User: An arginine on one of the target's helices offers both a positive charge and a long stem to pack against. How does the starting minibinder meet it? The target is a STAS/SEC14 domain-containing protein from Comamonadaceae.

Target: MPSLKVKLSDIASSRFAAHGDFAIWTDGDLLCYDVTGPFNLEWVQALGLARKQIVSAWRPSNRVAAIVHWHTSALMSPEALQAYEDGFAQFKQTSVGPAALAWVADASVEGMPLLHRHFEALFHKNATNFRFFDDPVAARDWAEQEVARVRQSAR

Starting binder: MSEDLSPEERADRVLYRFLRLYMEAVAAGDEERRARLVRRFDELAAAAGPLGDLDTPEGRAAYRQWLLSGPLEREVAREEA

This is the structural model for those sequences.
Amino acid sequence: MPSLKVKLSDIASSRFAAHGDFAIWTDGDLLCYDVTGPFNLEWVQALGLARKQIVSAWRPSNRVAAIVHWHTSALMSPEALQAYEDGFAQFKQTSVGPAALAWVADASVEGMPLLHRHFEALFHKNATNFRFFDDPVAARDWAEQEVARVRQSAR
Amino acid sequence: MSEDLSPEERADRVLYRFLRLYMEAVAAGDEERRARLVRRFDELAAAAGPLGDLDTPEGRAAYRQWLLSGPLEREVAREEA
Repeated sequence: MPSLKVKLSDIASSRFAAHGDFAIWTDGDLLCYDVTGPFNLEWVQALGLARKQIVSAWRPSNRVAAIVHWHTSALMSPEALQAYEDGFAQFKQTSVGPAALAWVADASVEGMPLLHRHFEALFHKNATNFRFFDDPVAARDWAEQEVARVRQSAR
Repeated sequence: MSEDLSPEERADRVLYRFLRLYMEAVAAGDEERRARLVRRFDELAAAAGPLGDLDTPEGRAAYRQWLLSGPLEREVAREEA
């Protein structure tokens, strides 16, 4: 199947007000993100629109995994943080909701320890198979292993 | 009429006040204030000592207790003044 890619610049309606950037693309059974903070509500709204395009167009044959690579800052306005939590919960329930979620950030990403601590409770509450990495290669290896594991246990 | 906020909700309110100051600095293009806010947050977290492994319930509880303990809230209040 052809890969899909959606960038913030493809989402015209909110670009004047958004802080942050993203690129989202499919790669086999992986949904990959590069996200660059800090983030406001308008950025989260644009992310939601991009995810709707992916839900409508992407037909993977198996459960999928997501990899989110964070750049610059992980910090969000309070409104963005709440919207991001809600958007994640909704996206997880879609046809392409990830069976495994990897976050990747090196030590230079501002505020990642705070964001990570904040979201651990959310991920646990939603029974999310989540893991944090500082190495994108390790994250990809883990995500591919988890998709293979879920496929093996399906049916 | 008091509100019944869980400990998690009370900790989140402290965090939200910090994030609002941070994003105000971002919107104003005030790089010095943005960097100072993050540095103060990191200094206060480090002064609290080890918070444990964030992938464990104990570490997450320690983080919540740190938010509720007061130092970050006091720093946020100073910056809001």

Model: That is Arg117, covered by binder Leu51, Leu54 and Tyr63. The binder's first helix lies across target Pro38, Leu75, Pro78 and Leu114. All structures and effects on binding here are computed predictions, not measurements.

User: What do R20H and D55N do?

Model: They are predicted to be tolerated, and the start remains the running best. Binder His20 still packs on target Pro78 but loses the salt bridge to Glu79. Asn55 removes a like charge near target Glu120 but gives up a hydrogen bond to His116, while binder Asp12 gains one to His118. Gains and losses may cancel.

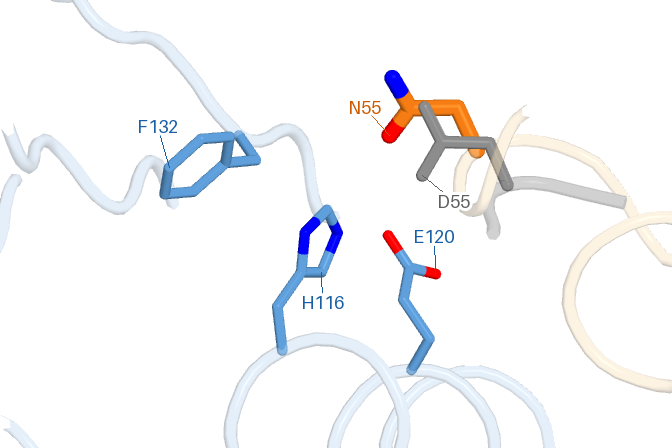
D55N near target His116, Glu120 and Phe132, with the old side chain gray, the new one orange and target residues blue. In every panel, a dashed line is a polar contact in that particular model; some don't hold up in repeat predictions, and the text doesn't count them.

User: And Y16R with Y63F?

Model: This design is predicted to improve binding and becomes the running best. Binder Arg16 keeps target Pro78 but loses Leu81. Phe63, lacking the hydroxyl, adds target Leu114 to its contact with Arg117. That nonpolar pairing may help, though neither substitution is tested alone.

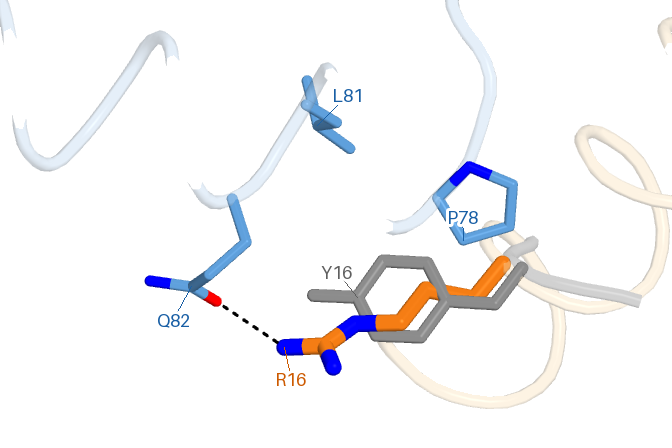
Y16R beside target Pro78, Leu81 and Gln82.

User: What about R16Y, F41D and F63E?

Model: Together they are predicted to be severely damaging, leaving no reliable pose. Tyr16 was workable at the start, so suspicion falls on the acids, which replace binder rings that pack on target Leu114. Burying charge against leucine is usually costly.

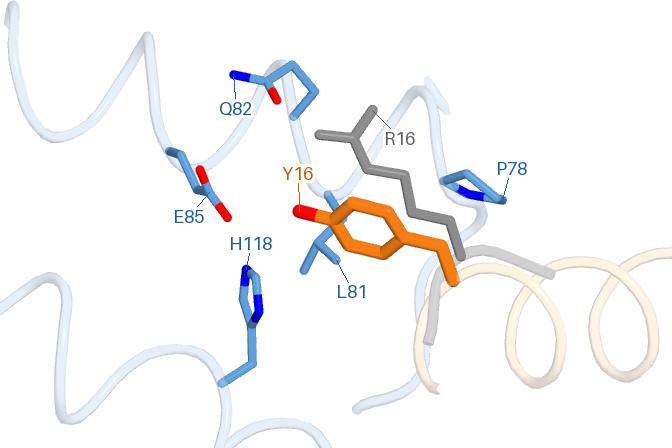
R16Y near target Pro78, Leu81, Gln82, Glu85 and His118.

User: How do L51G and L72F fare?

Model: They score level with the running best and are not kept. Binder Gly51 loses target Arg117, while Phe72 newly reaches Leu114. Binder Phe18 and Leu19 gain contacts as Met23 and Phe41 lose some, suggesting packing is merely redistributed.

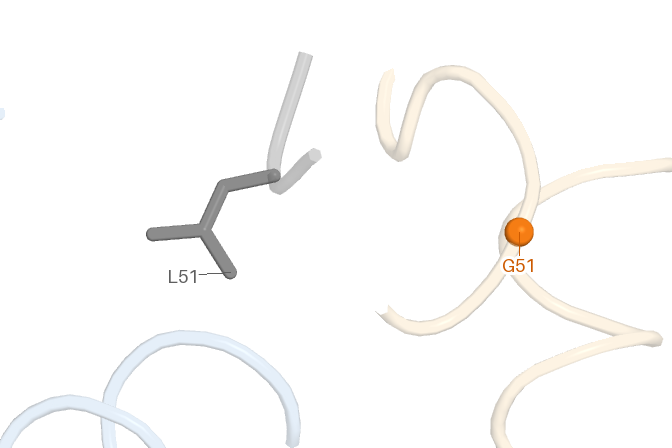
L51G, with the old binder overlaid on the new pose.

User: What does D12Q change?

Model: Predicted binding is essentially unchanged, so Asp12 stays. Binder Gln12 hydrogen-bonds to target His118, which the aspartate only grazes. Such a bond may do little more than replace one to water.

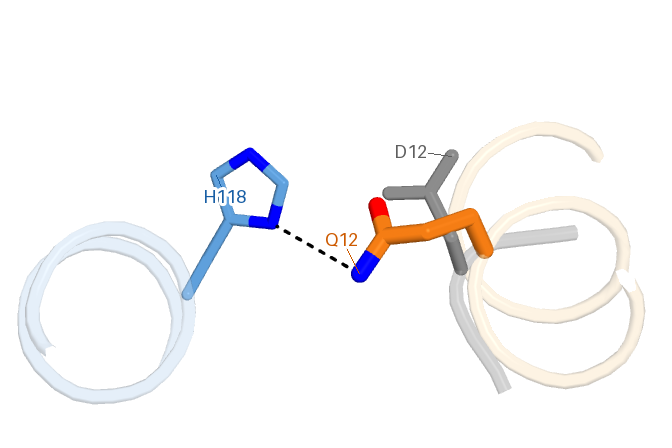
D12Q beside target His118.

User: And Y22N?

Model: It is predicted to weaken binding sharply, with no dependable pose. Binder Tyr22 packs on target Pro38 and Leu75 and hydrogen-bonds to Ser73 and Glu110. Asparagine presumably lacks both the ring surface and the reach.

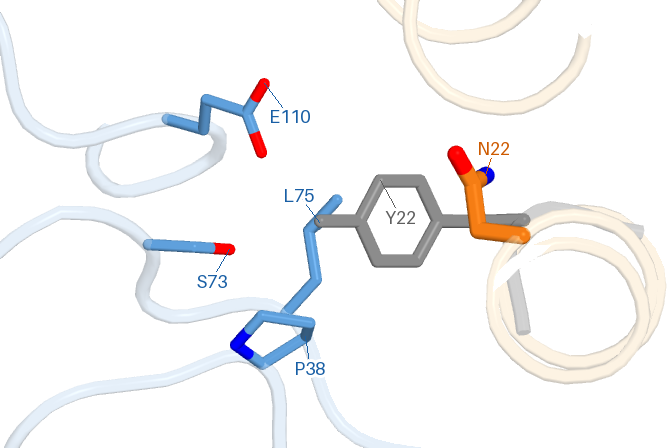
Y22N among target Pro38, Ser73, Leu75 and Glu110.

User: What happens with L51W?

Model: It is predicted to strengthen binding and is carried forward. Binder Trp51 packs on target Arg117 as leucine did, and Phe63 gains His118. A broad indole suits arginine's stem and flat charged group, which may explain the gain.

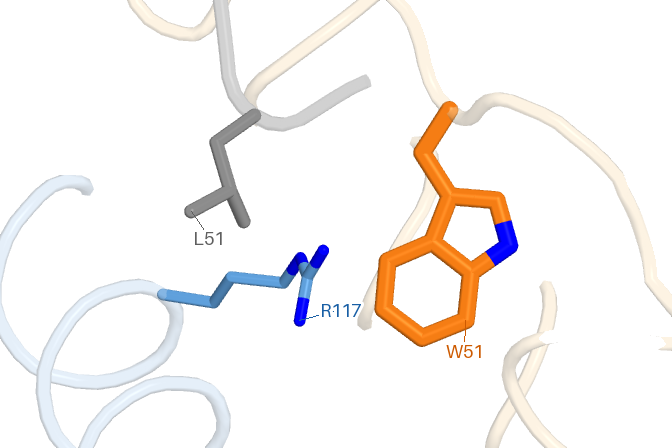
L51W beside target Arg117, with the old binder overlaid on the new pose.

User: And L54G?

Model: It scores about the same, and the running best stands. Binder Leu54 packs on target His116, Arg117 and Glu120, whereas glycine just brushes the latter two. New backbone hydrogen bonds from binder Trp51 and Gly52 to Arg117, and Phe63 packing on Leu114, may compensate.

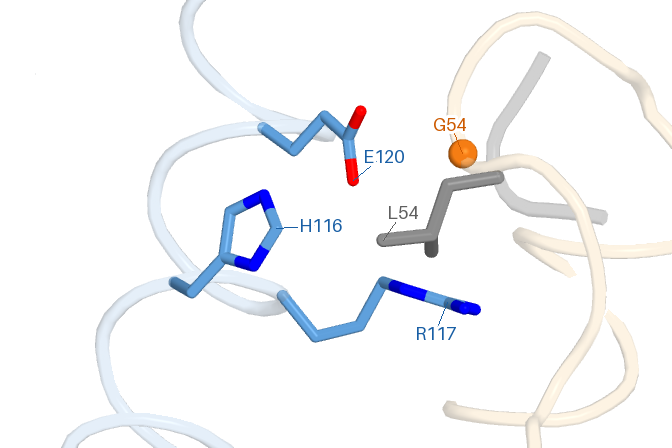
L54G near target His116, Arg117 and Glu120.

User: What about L19Q?

Model: It scores far below the running best and yields no trustworthy pose. Binder Leu19 rests on target Leu75 and Pro78, nonpolar partners that would probably leave an amide's hydrogen bonding unsatisfied.

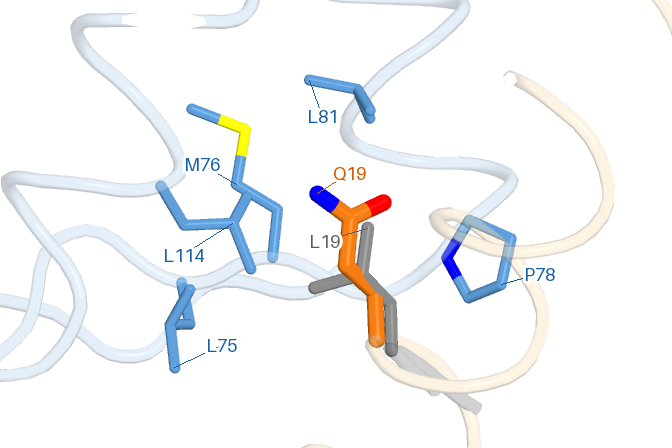
L19Q, overlaid on the earlier pose, near target Leu75, Met76, Pro78, Leu81 and Leu114.

User: And L19W?

Model: This is predicted to impair binding greatly, again without a reliable pose. Tryptophan is hydrophobic, but may be too bulky for leucine's place against target Leu75 and Pro78.

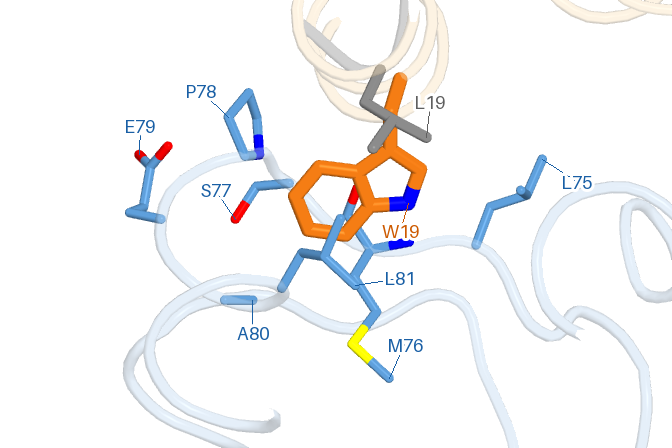
L19W, overlaid on the earlier pose, near target Leu75, Met76, Pro78 and Leu81.

User: How about L19F with W51Y?

Model: The pair is far inferior by the score, with no settled pose. It alters the binder's packing on target Leu75 and Pro78 and on Arg117 at once, so blame is uncertain. It is consistent with position 19 needing leucine's shape as well as its hydrophobicity.

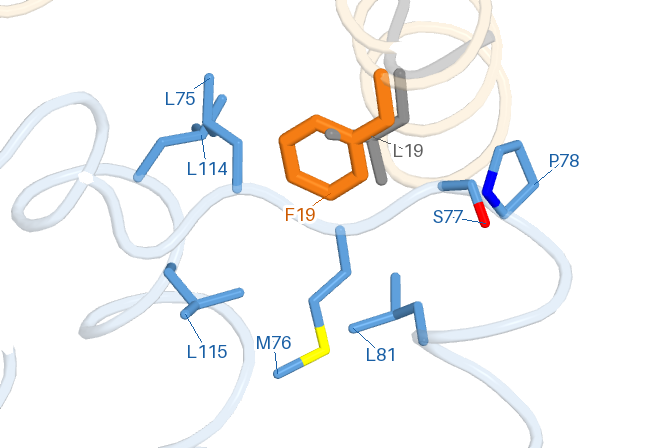
L19F near target Leu75, Pro78, Leu81 and Leu114.

User: What does P50A do?

Model: It is predicted to be advantageous, giving a new running best. Binder Pro50 has no steady target contact and alanine only grazes Arg117, so the effect seems indirect. Removing proline may let the loop resettle: binder Trp51 gains target Pro113 and Leu114, and Asp55 no longer sits near the like-charged Glu120. Binder Val26 also gains His19, while Arg60 loses a hydrogen bond to His124.

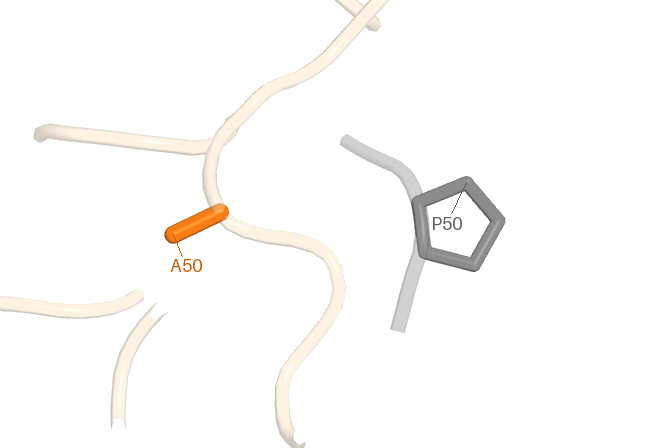
P50A, with the old binder overlaid on the new pose.

User: And L15M, F41M and W66F together?

Model: This design is superior by the score and becomes the running best. Binder Met15 keeps target Leu114 and His118, Met41 keeps Leu114, and position 66 has no steady target contact either way. Flexible methionines might fit more closely, but the contacts neither explain the gain nor single out a substitution.

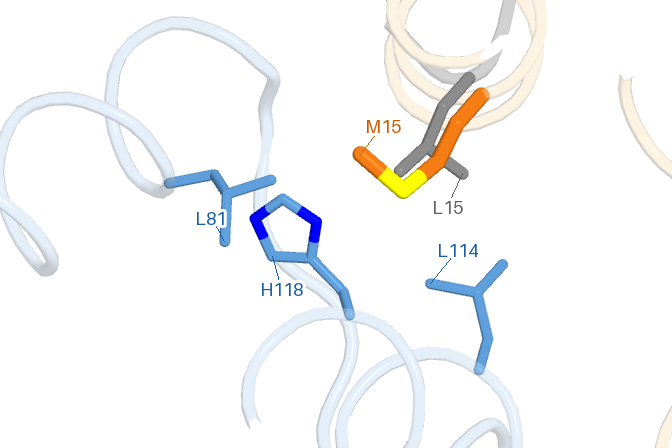
L15M near target Leu81, Leu114 and His118.

User: What about W51F?

Model: It is predicted to weaken binding, so Trp51 stays. Binder Phe51 retains target Pro113 but loses Leu114 and Arg117, including the backbone hydrogen bond. Binder Tyr22 also stops packing on Glu110. The smaller ring apparently cannot span the same patch.

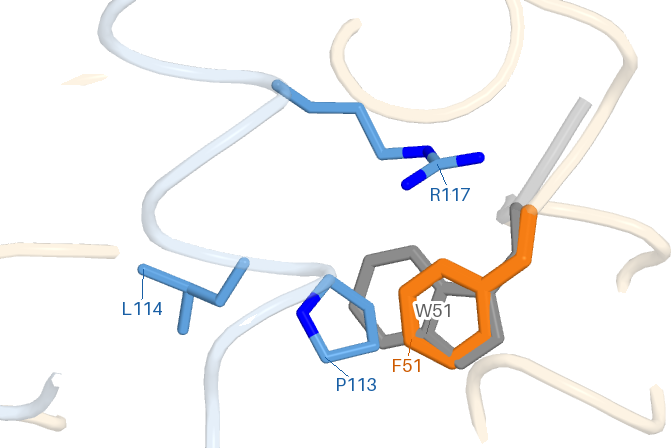
W51F beside target Pro113, Leu114 and Arg117.

User: And D12L, R20M and W51E?

Model: They are predicted to be highly damaging, and no credible pose emerges. Binder Asp12 only skims target His118, but Met20 cannot form arginine's salt bridge to Glu79, and Glu51 removes the indole from Pro113, Leu114 and Arg117. That salt bridge was expendable in the R20H design, making Glu51 the likelier cause, though it is not isolated.

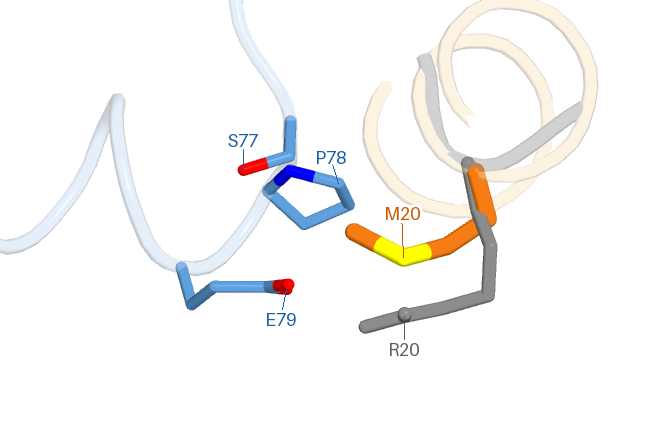
R20M, overlaid on the earlier pose, near target Ser77, Pro78 and Glu79.

User: What does L54G do in this background?

Model: Again it is predicted to be tolerated and is not kept. The binder's packing on target His116, Arg117 and Glu120 dwindles. Binder Glu8 gains a salt bridge to target Lys125, while Asp53 and Asp55 approach the like-charged Glu120, perhaps offsetting it.

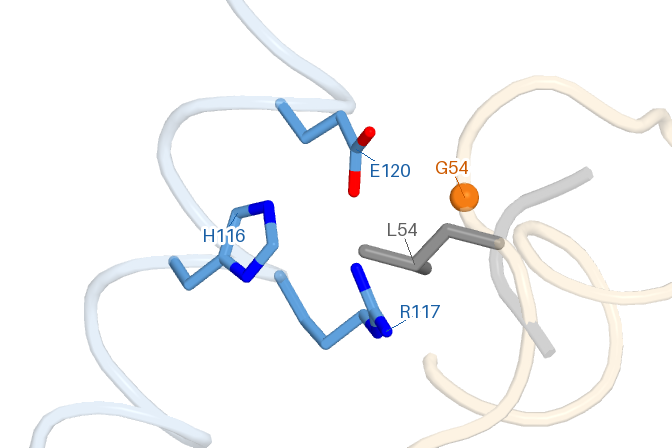
L54G beside target His116, Arg117 and Glu120.

User: Which design is best overall?

Model: The one carrying L15M, Y16R, F41M, P50A, L51W, Y63F and W66F. It scores far above the start, with a confidently predicted interface.

Final binder: MSEDLSPEERADRVMRRFLRLYMEAVAAGDEERRARLVRRMDELAAAAGAWGDLDTPEGRAAFRQFLLSGPLEREVAREEA

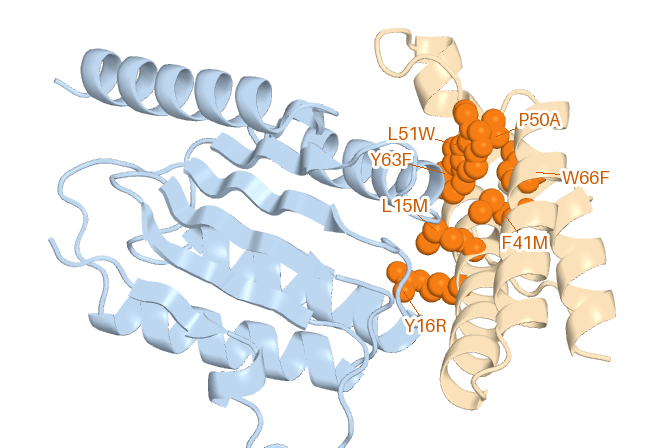
The final complex, with the target pale blue, the binder pale orange and side chains that differ from the start as orange spheres.

User: What does this target want from a binder?

Model: The predictions favor leucine at binder position 19, against target Leu75 and Pro78, and tyrosine at 22, packing on Pro38 and Leu75 while bonding to Ser73 and Glu110. They favor tryptophan at 51, spanning target Pro113, Leu114 and Arg117, with alanine before it. Binder Met15, Phe18, Met41 and Phe63 give target Leu114 a nonpolar cover, and Met23 packs around target Asn40 and Met76.

Binder Arg16, Arg20 and Arg34 pair with target Glu85, Glu79 and Glu110, respectively, though their individual worth is unproven. Binder positions 12 and 54 appear more forgiving. The predictions argue against polar or bulky residues at 19, a short side chain at 22, a smaller ring at 51 and, less certainly, acids facing target Leu114.